# Nanobody substitutions against a galactosyldiacylglycerol synthase

A helical methionine, a greasy side chain among aspartates and glutamates, marked the site studied on galactosyldiacylglycerol synthase from a Gemmatimonadota bacterium. All structures and binding outcomes here were computed, and none came from an assay.

Target: MIELSDKNTNQPLGTIDDGELRFLVNELEEESETDRDYYVNADTIDMLEADGAPVSLITLFRRILGSQAEEGLEIKWRRV

Starting nanobody: QVQLVESGGGLVRTGGSLRLSCAASGSDPRIQFAKWYRQAPGLQREWIATIYRGGVAKYASSVEGRFTGSRENEETVYLYLNNLEPEDTAVYYCEVFLFKQRQYYWGQGTQVTVSS

Folding the sequences together gives this model.
């Protein structure tokens, strides 16, 4: 089980499975560095959806961002 | 330091074609996604296309079927303008979001002029 949290506040944001994590990592991770944090805004979500992200991942991110969709959010993940 | 440059504009006849280029250079200028806009004199900037990391593109209805976006590589995207009409005359801008910088960058624009 993978827990997502707000990087700045450490508030929990929800959980994802390993398949969702692999998709997220493949789309947002830089080639030479393994960061466990990502910047996500409305454009990021649209990109993930266009590239075939699981619907559950997209639904979760849209809920997490809510009214902050244009401003965006830095999220981090950890295995629990 | 990152620079973003659009190029490929010019003067063409109605029905003609152009290829616009949007190239990022400098320190780690890898493009996560790119958006194309245009602005005719005296009008508001208009979104026309978005090209995502995987190469999928979305288009405004005004250009769908005539314009095609693609990626050359992680640092360069193209916009192919086909079947151009005088109403397509504008300065075309590229806005990119870069991976490492996690910021948006704009180019200076490239002029497209379509004559009858």
């Amino acid at each position: 089980m993978i827990e997502l949290s707000d990087k700045n506040t450490n508030q929990p944001l929800g959980t994802i499975d390993d398949g969702e994590l692999r998709f997220l990592v493949n789309e947002l991770e830089e080639e030479s560095e393994t960061d466990r944090d990502y910047y996500v805004n409305a454009d990021t979500i649209d990109m993930l959806e266009a590239d075939g992200a699981p619907v559950s991942l997209i639904t979760l991110f849209r809920r997490i961002l809510g009214s902050q969709a244009e401003e965006g959010l830095e999220i981090k993940w950890r295995r629990v | 330091q990152v620079q973003l440059v659009e190029s490929g504009g010019g003067l063409v006849r109605t029905g003609g074609s152009l290829r616009l280029s949007c190239a990022a250079s400098g320190s780690d200028p890898r493009i996560q996604f790119a958006k194309w806009y245009r602005q005719a004199p005296g009008l508001q900037r208009e979104w026309i296309a978005t090209i995502y990391r995987g190469g999928v593109a979305k288009y405004a209805s005004s250009v769908e079927g005539r314009f095609t976006g693609s990626r050359e590589n992680e640092e360069t995207v193209y916009l192919y303008l086909n079947n151009l009409e005088p109403e397509d005359t504008a300065v075309y801008y590229c806005e990119v979001f870069l991976f490492k910088q996690r910021q948006y960058y704009w180019g200076q624009g490239t002029q497209v002029t379509v004559s009858s």

Numbering is sequential along each chain, not by an antibody scheme. Substitutions always refer to the binder. Each variant was compared with the baseline, the best design up to that point.

## 1. R30L + K35E + Y52H + K100Y

R30 lay against target E30, and Y52 against target D46, M47 and A50. K35 and K100 formed salt bridges with target D43 and E33, respectively. Together, the substitutions were predicted to impair binding severely. No reliable pose emerged, plausibly because three positive charges were removed and a negative one added opposite an acidic surface.

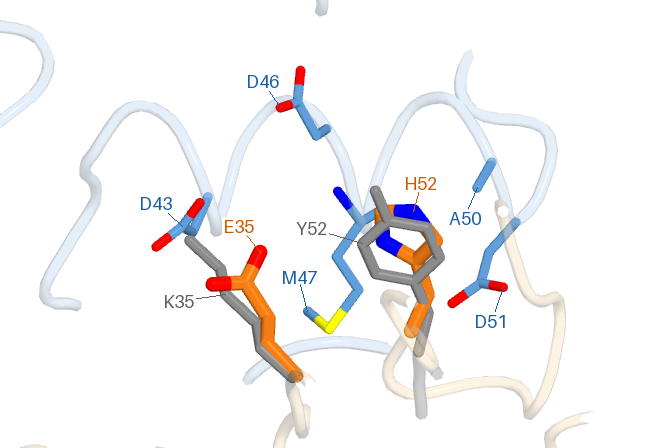
Y52H and K35E overlaid on the baseline pose near target D43 and M47, with old side chains gray, new ones orange and target residues blue. Only one of the repeated predictions is pictured each time, with dashes for its possible hydrogen bonds; a bond that most other predictions lack is treated as absent in the text.

## 2. F33Y + Y52R

F33 rested on target D43, and Y52 on the same helix. This variant came out far behind the baseline in prediction. It had no dependable pose, suggesting that added positive charge could not substitute for fit.

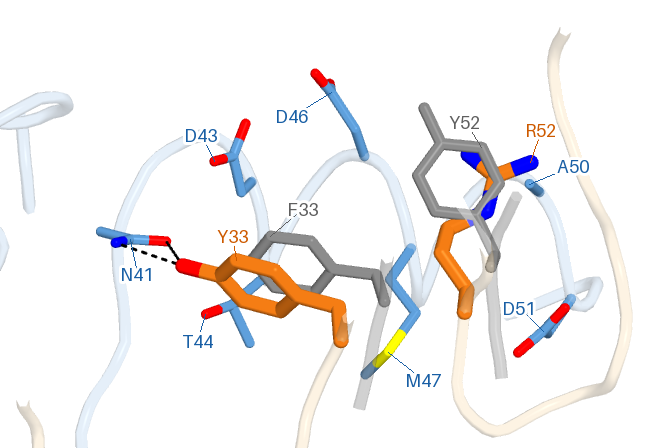
Y52R and F33Y beside target D43, D46, M47 and A50.

## 3. F97M + K100S + R102F + Y104H

In CDR3, F97 touched target Y39, K100 paired with target E33, and Y104 hydrogen-bonded to target N41 and D43. R102 bridged target D37 and E74 and contacted Y38 and Y39. Swapped into the baseline, the set sharply weakened modelled binding. The binder could not be placed with confidence, perhaps because so many polar anchors changed at once.

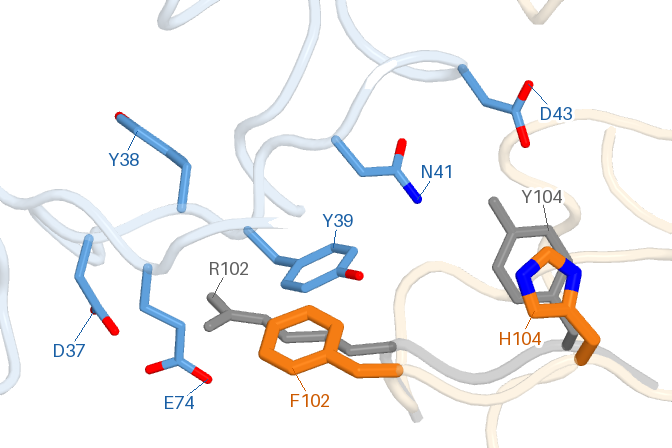
R102F and Y104H overlaid on the baseline pose near target D37, Y39, N41 and D43.

## 4. R53K + V56P

In CDR2, R53 hydrogen-bonded to the target's E27 backbone, and V56 lay against target A50. The pair increased predicted affinity and became the baseline.

K53 bonded to the backbone of both target N26 and E27 and also met M47. P56 only grazed target A50, and R102 lost target Y39, but binder G55 gained a backbone hydrogen bond to target D51. Lysine may have fitted better, or proline may have steadied the loop.

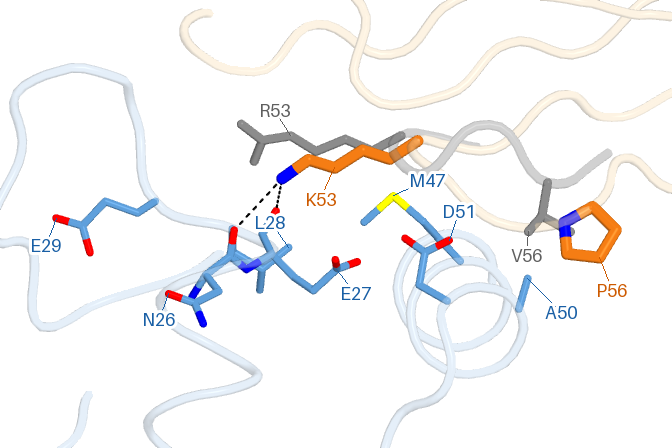
R53K and V56P near target N26, E27, M47 and A50.

## 5. R30H + K100H

R30 now only brushed target E31, and K100 target E30. Introducing both histidines was predicted to impair binding. H30 hydrogen-bonded to target E30, but H100 had no stable contact, and the binder's own E74 came near that same glutamate. Even loosely placed cations may have supplied attraction that mostly neutral histidine could not.

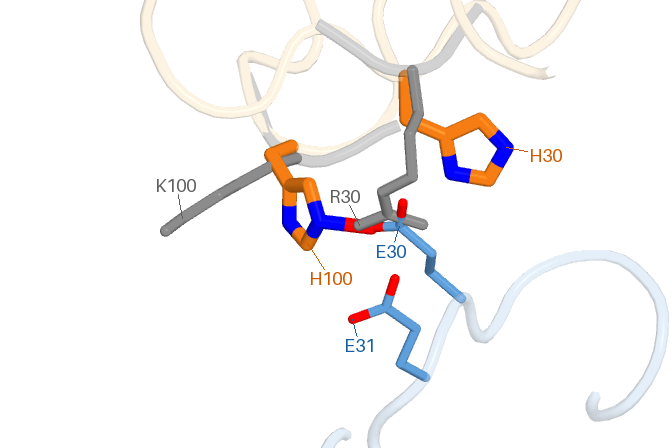
R30H and K100H near target E30 and E31.

## 6. K53R + F99Y + K100L + R102K

K53 held the target's N26 and E27 backbone, F99 and K100 skimmed target E30, and R102 engaged target D37 and Y38. The variant was computed to fall behind the baseline.

R53 traded its backbone bonds for a salt bridge to target E30, Y99 hydrogen-bonded to target E27 and E30, and K102 moved to target Y39 and E74. L100 found no lasting partner. Losing the backbone bonds and a positive charge may have outweighed the new contacts.

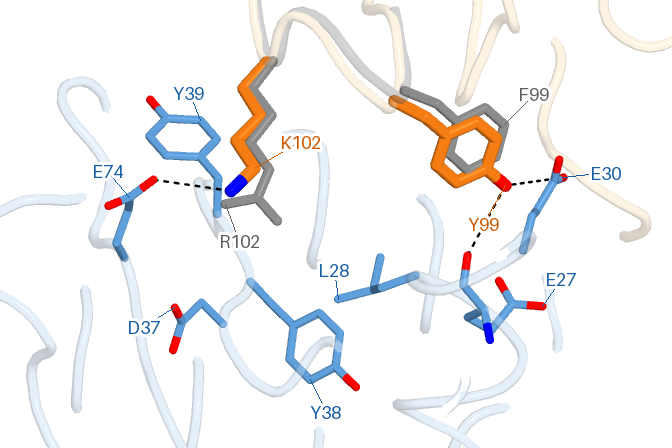
R102K and F99Y near target E27, E30, Y39 and E74.

## 7. Y52F + K53R + F99Y + Y104F

Y52 and K53 flanked target M47, F99 grazed target E27 and E30, and Y104 bonded to target N41 and D43. These swaps greatly weakened predicted binding. No credible pose remained. Variant 6 had kept one with K53R and F99Y, which cast suspicion on the two deleted tyrosine hydroxyls, particularly the hydrogen-bonding one of Y104.

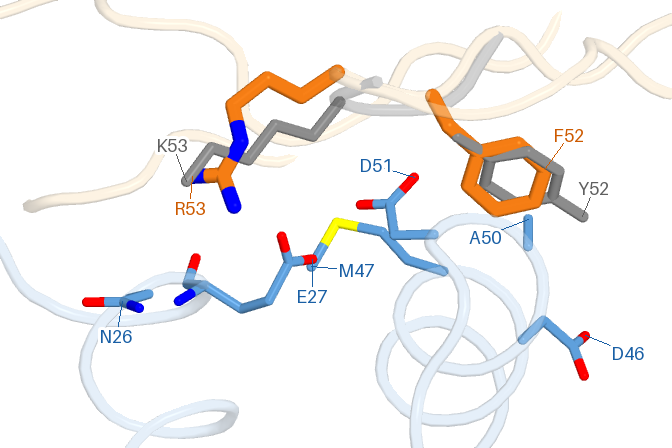
K53R and Y52F overlaid on the baseline pose near target N26, E27 and M47.

## 8. Y52M + F99I

Y52 covered target D46, M47 and A50, whereas F99 made only glancing contacts. Modelled affinity dropped steeply, and the pose was unresolved. Flexible methionine may have been a poor replacement for a flat ring, although F99I could have contributed.

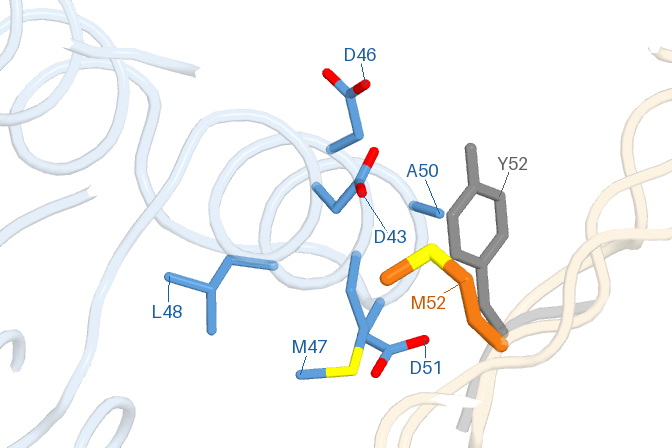
Y52M overlaid on the baseline pose near target D46, M47 and A50.

## 9. R30N + F33Y + Y52K + K53R

R30 brushed target E31, while F33, Y52 and K53 all contacted target M47. This combination was predicted to impair binding heavily. No convincing pose was found, possibly because three of the methionine's neighbours changed together.

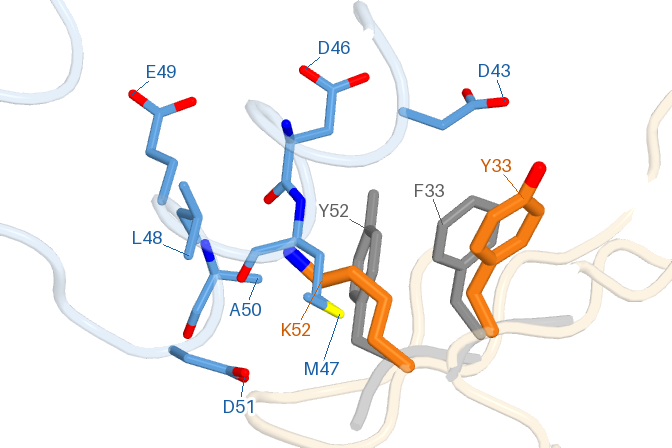
Y52K and F33Y overlaid on the baseline pose near target D43, D46 and M47.

## 10. Y52D + G54Y

Y52 lay along the target helix, and the G54 backbone bonded to target D51. The prediction put this variant far behind the baseline.

The pose shifted. D52 still met target M47 but sat near the like charges of E27 and D51, and Y54 only skimmed target N26 and E31. Binder Q32 and K53 lost target M47, although R30 gained salt bridges. Repulsion and added bulk probably displaced CDR2.

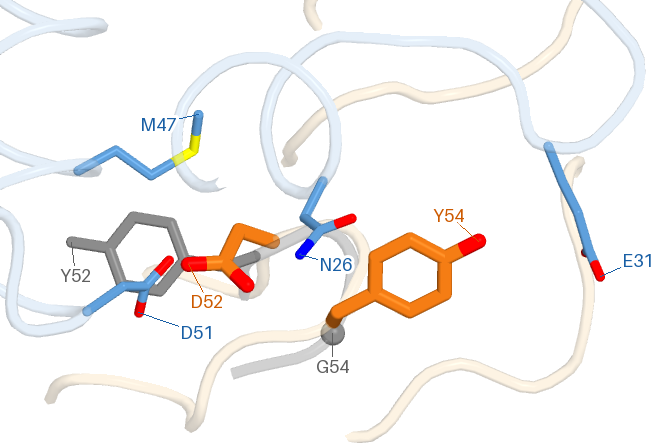
Y52D and G54Y near target N26, E31, M47 and D51, with the old binder overlaid on the new pose.

## 11. R30N + F99K

R30 and F99 lightly touched the target's acidic stretch from E27 to E31. Replacing them weakened computed binding. N30 had no persistent contact, and K99 lay against target L28 without forming a salt bridge. The positive charge had apparently moved to a spot better suited to a nonpolar group.

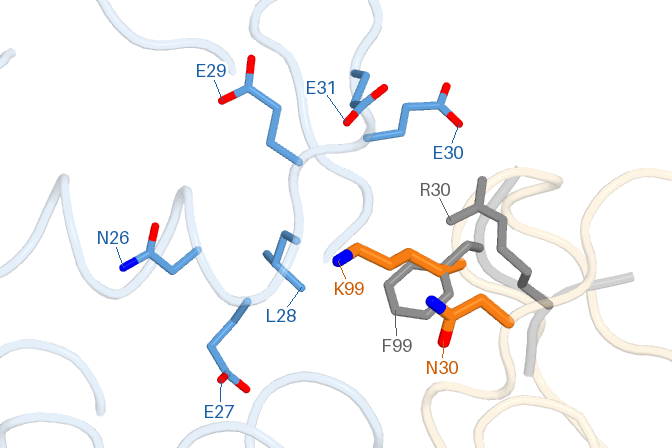
F99K and R30N near target L28, E30 and E31.

## 12. Q32L + K35R + F99L + R102K

Q32 touched target M47, K35 paired with target D43, F99 grazed target E27 and E30, and R102 engaged target D37 and Y38. The set increased predicted affinity and was carried forward.

L32 contacted target L28 and M47, and L99 target L28 and E30. R35 kept the bridge to target D43, while K102 bridged target E30 and E74 and met Y39. The leucines plausibly covered the nonpolar patch better. R102K had also appeared in the weaker variant 6, so its own contribution was unclear.

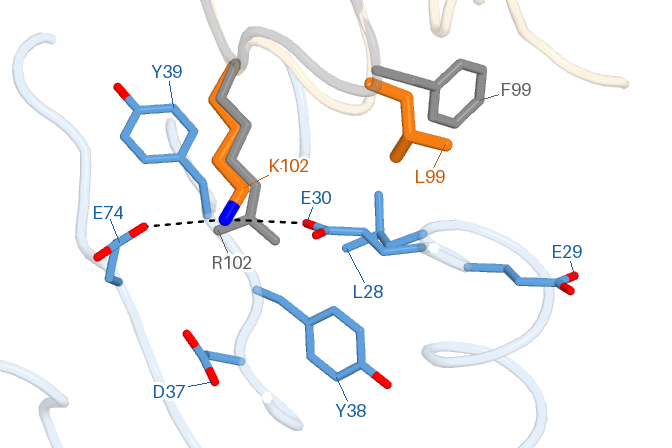
R102K and F99L near target L28, E30, Y39 and E74.

## 13. F33Q + K53H

F33 rested on target D43 and M47, and K53 bonded to the target's N26 and E27 backbone. The substitutions were predicted to impair binding markedly. The pose became uncertain, probably reflecting lost nonpolar cover, lost charge or both.

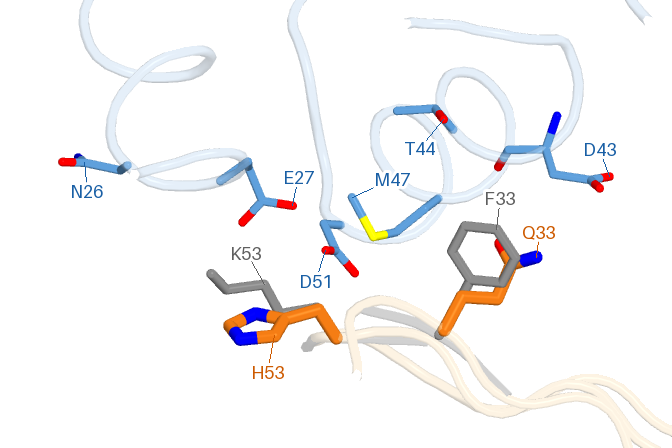
K53H and F33Q overlaid on the baseline pose near target E27, D43 and M47.

## 14. Y52G + G55K

Y52 touched target M47 and A50, and the G55 backbone bonded to target D51. The variant finished far behind the baseline in prediction, without a trustworthy pose. Glycine left no side chain to cover the helix, and lysine may have strained the loop.

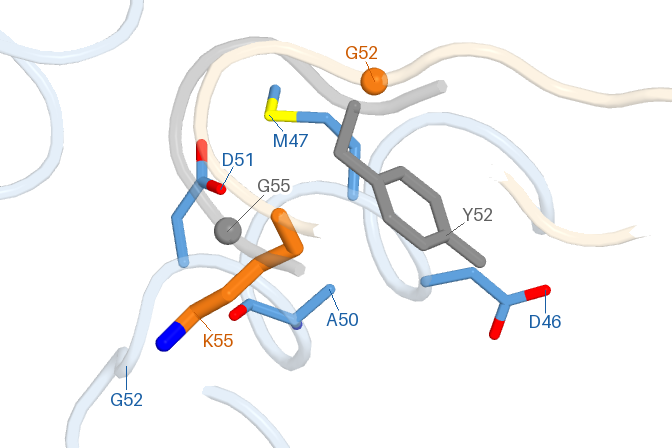
G55K and Y52G near target M47, A50 and D51.

## 15. F33N + Y52P

The rings of F33 and Y52 both contacted target M47. Exchanging them sharply reduced modelled binding. No pose could be assigned reliably, presumably because the smaller residues left the methionine uncovered.

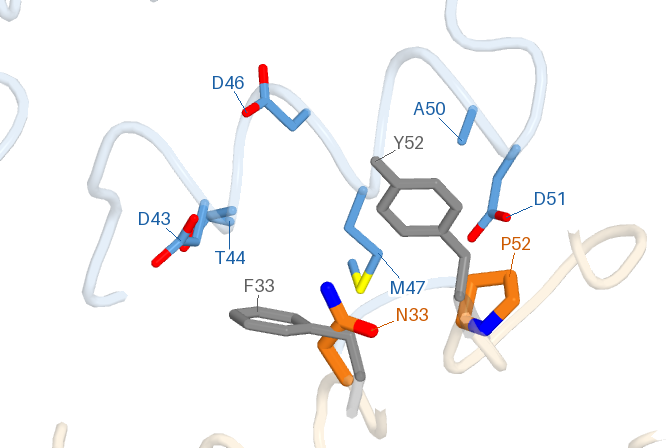
F33N and Y52P near target D43, M47 and A50.

## 16. Y52W + A57V

Y52 lay on target M47 and A50, while A57 had no stable target contact. The pair increased predicted affinity and became the baseline.

W52 spanned target D46, M47 and A50, and P56 settled against A50, although G55 lost its bond to target D51. V57 stayed off the target. The larger ring was therefore the likelier cause, though it was not tested alone.

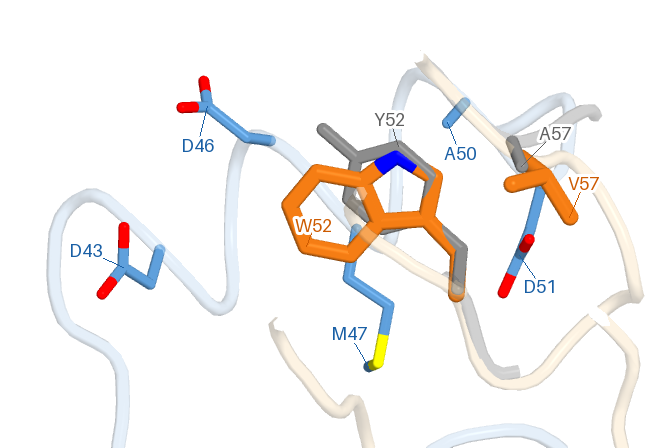
Y52W and A57V near target D46, M47 and A50.

## The resulting design

The best design carried Q32L + K35R + Y52W + R53K + V56P + A57V + F99L + R102K. It was predicted to bind far better than the start, with moderate confidence in the modelled interface.

Final nanobody: QVQLVESGGGLVRTGGSLRLSCAASGSDPRILFARWYRQAPGLQREWIATIWKGGPVKYASSVEGRFTGSRENEETVYLYLNNLEPEDTAVYYCEVFLLKQKQYYWGQGTQVTVSS

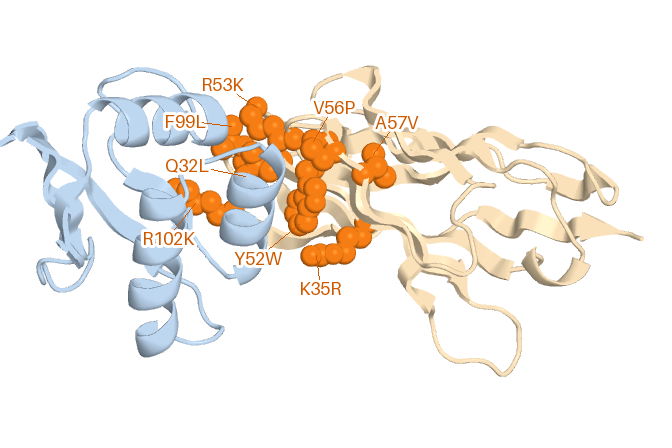
The final complex, with the target pale blue, the binder pale orange and side chains differing from the start as orange spheres.

## What the predictions favored

The predictions favored a nonpolar centre ringed by positive charge, although every variant combined substitutions and individual roles remained inferences. Binder L32, F33, W52 and the K53 side chain surrounded target M47, while L99 covered target L28 and F97 met target Y39. Position 52 appeared to need a large aromatic, tyrosine or tryptophan.

Around this centre, a cation at binder position 35 paired with target D43, Y104 hydrogen-bonded to target N41 and D43, and the G54 backbone bonded to target D51. R30, K100 and K102 faced the target's acidic E30 and E31.

The predictions argued against acidic residues at binder positions 35 and 52, bulk in place of G54 or G55, replacing F33 or Y104, and removing the charges at positions 30 and 100.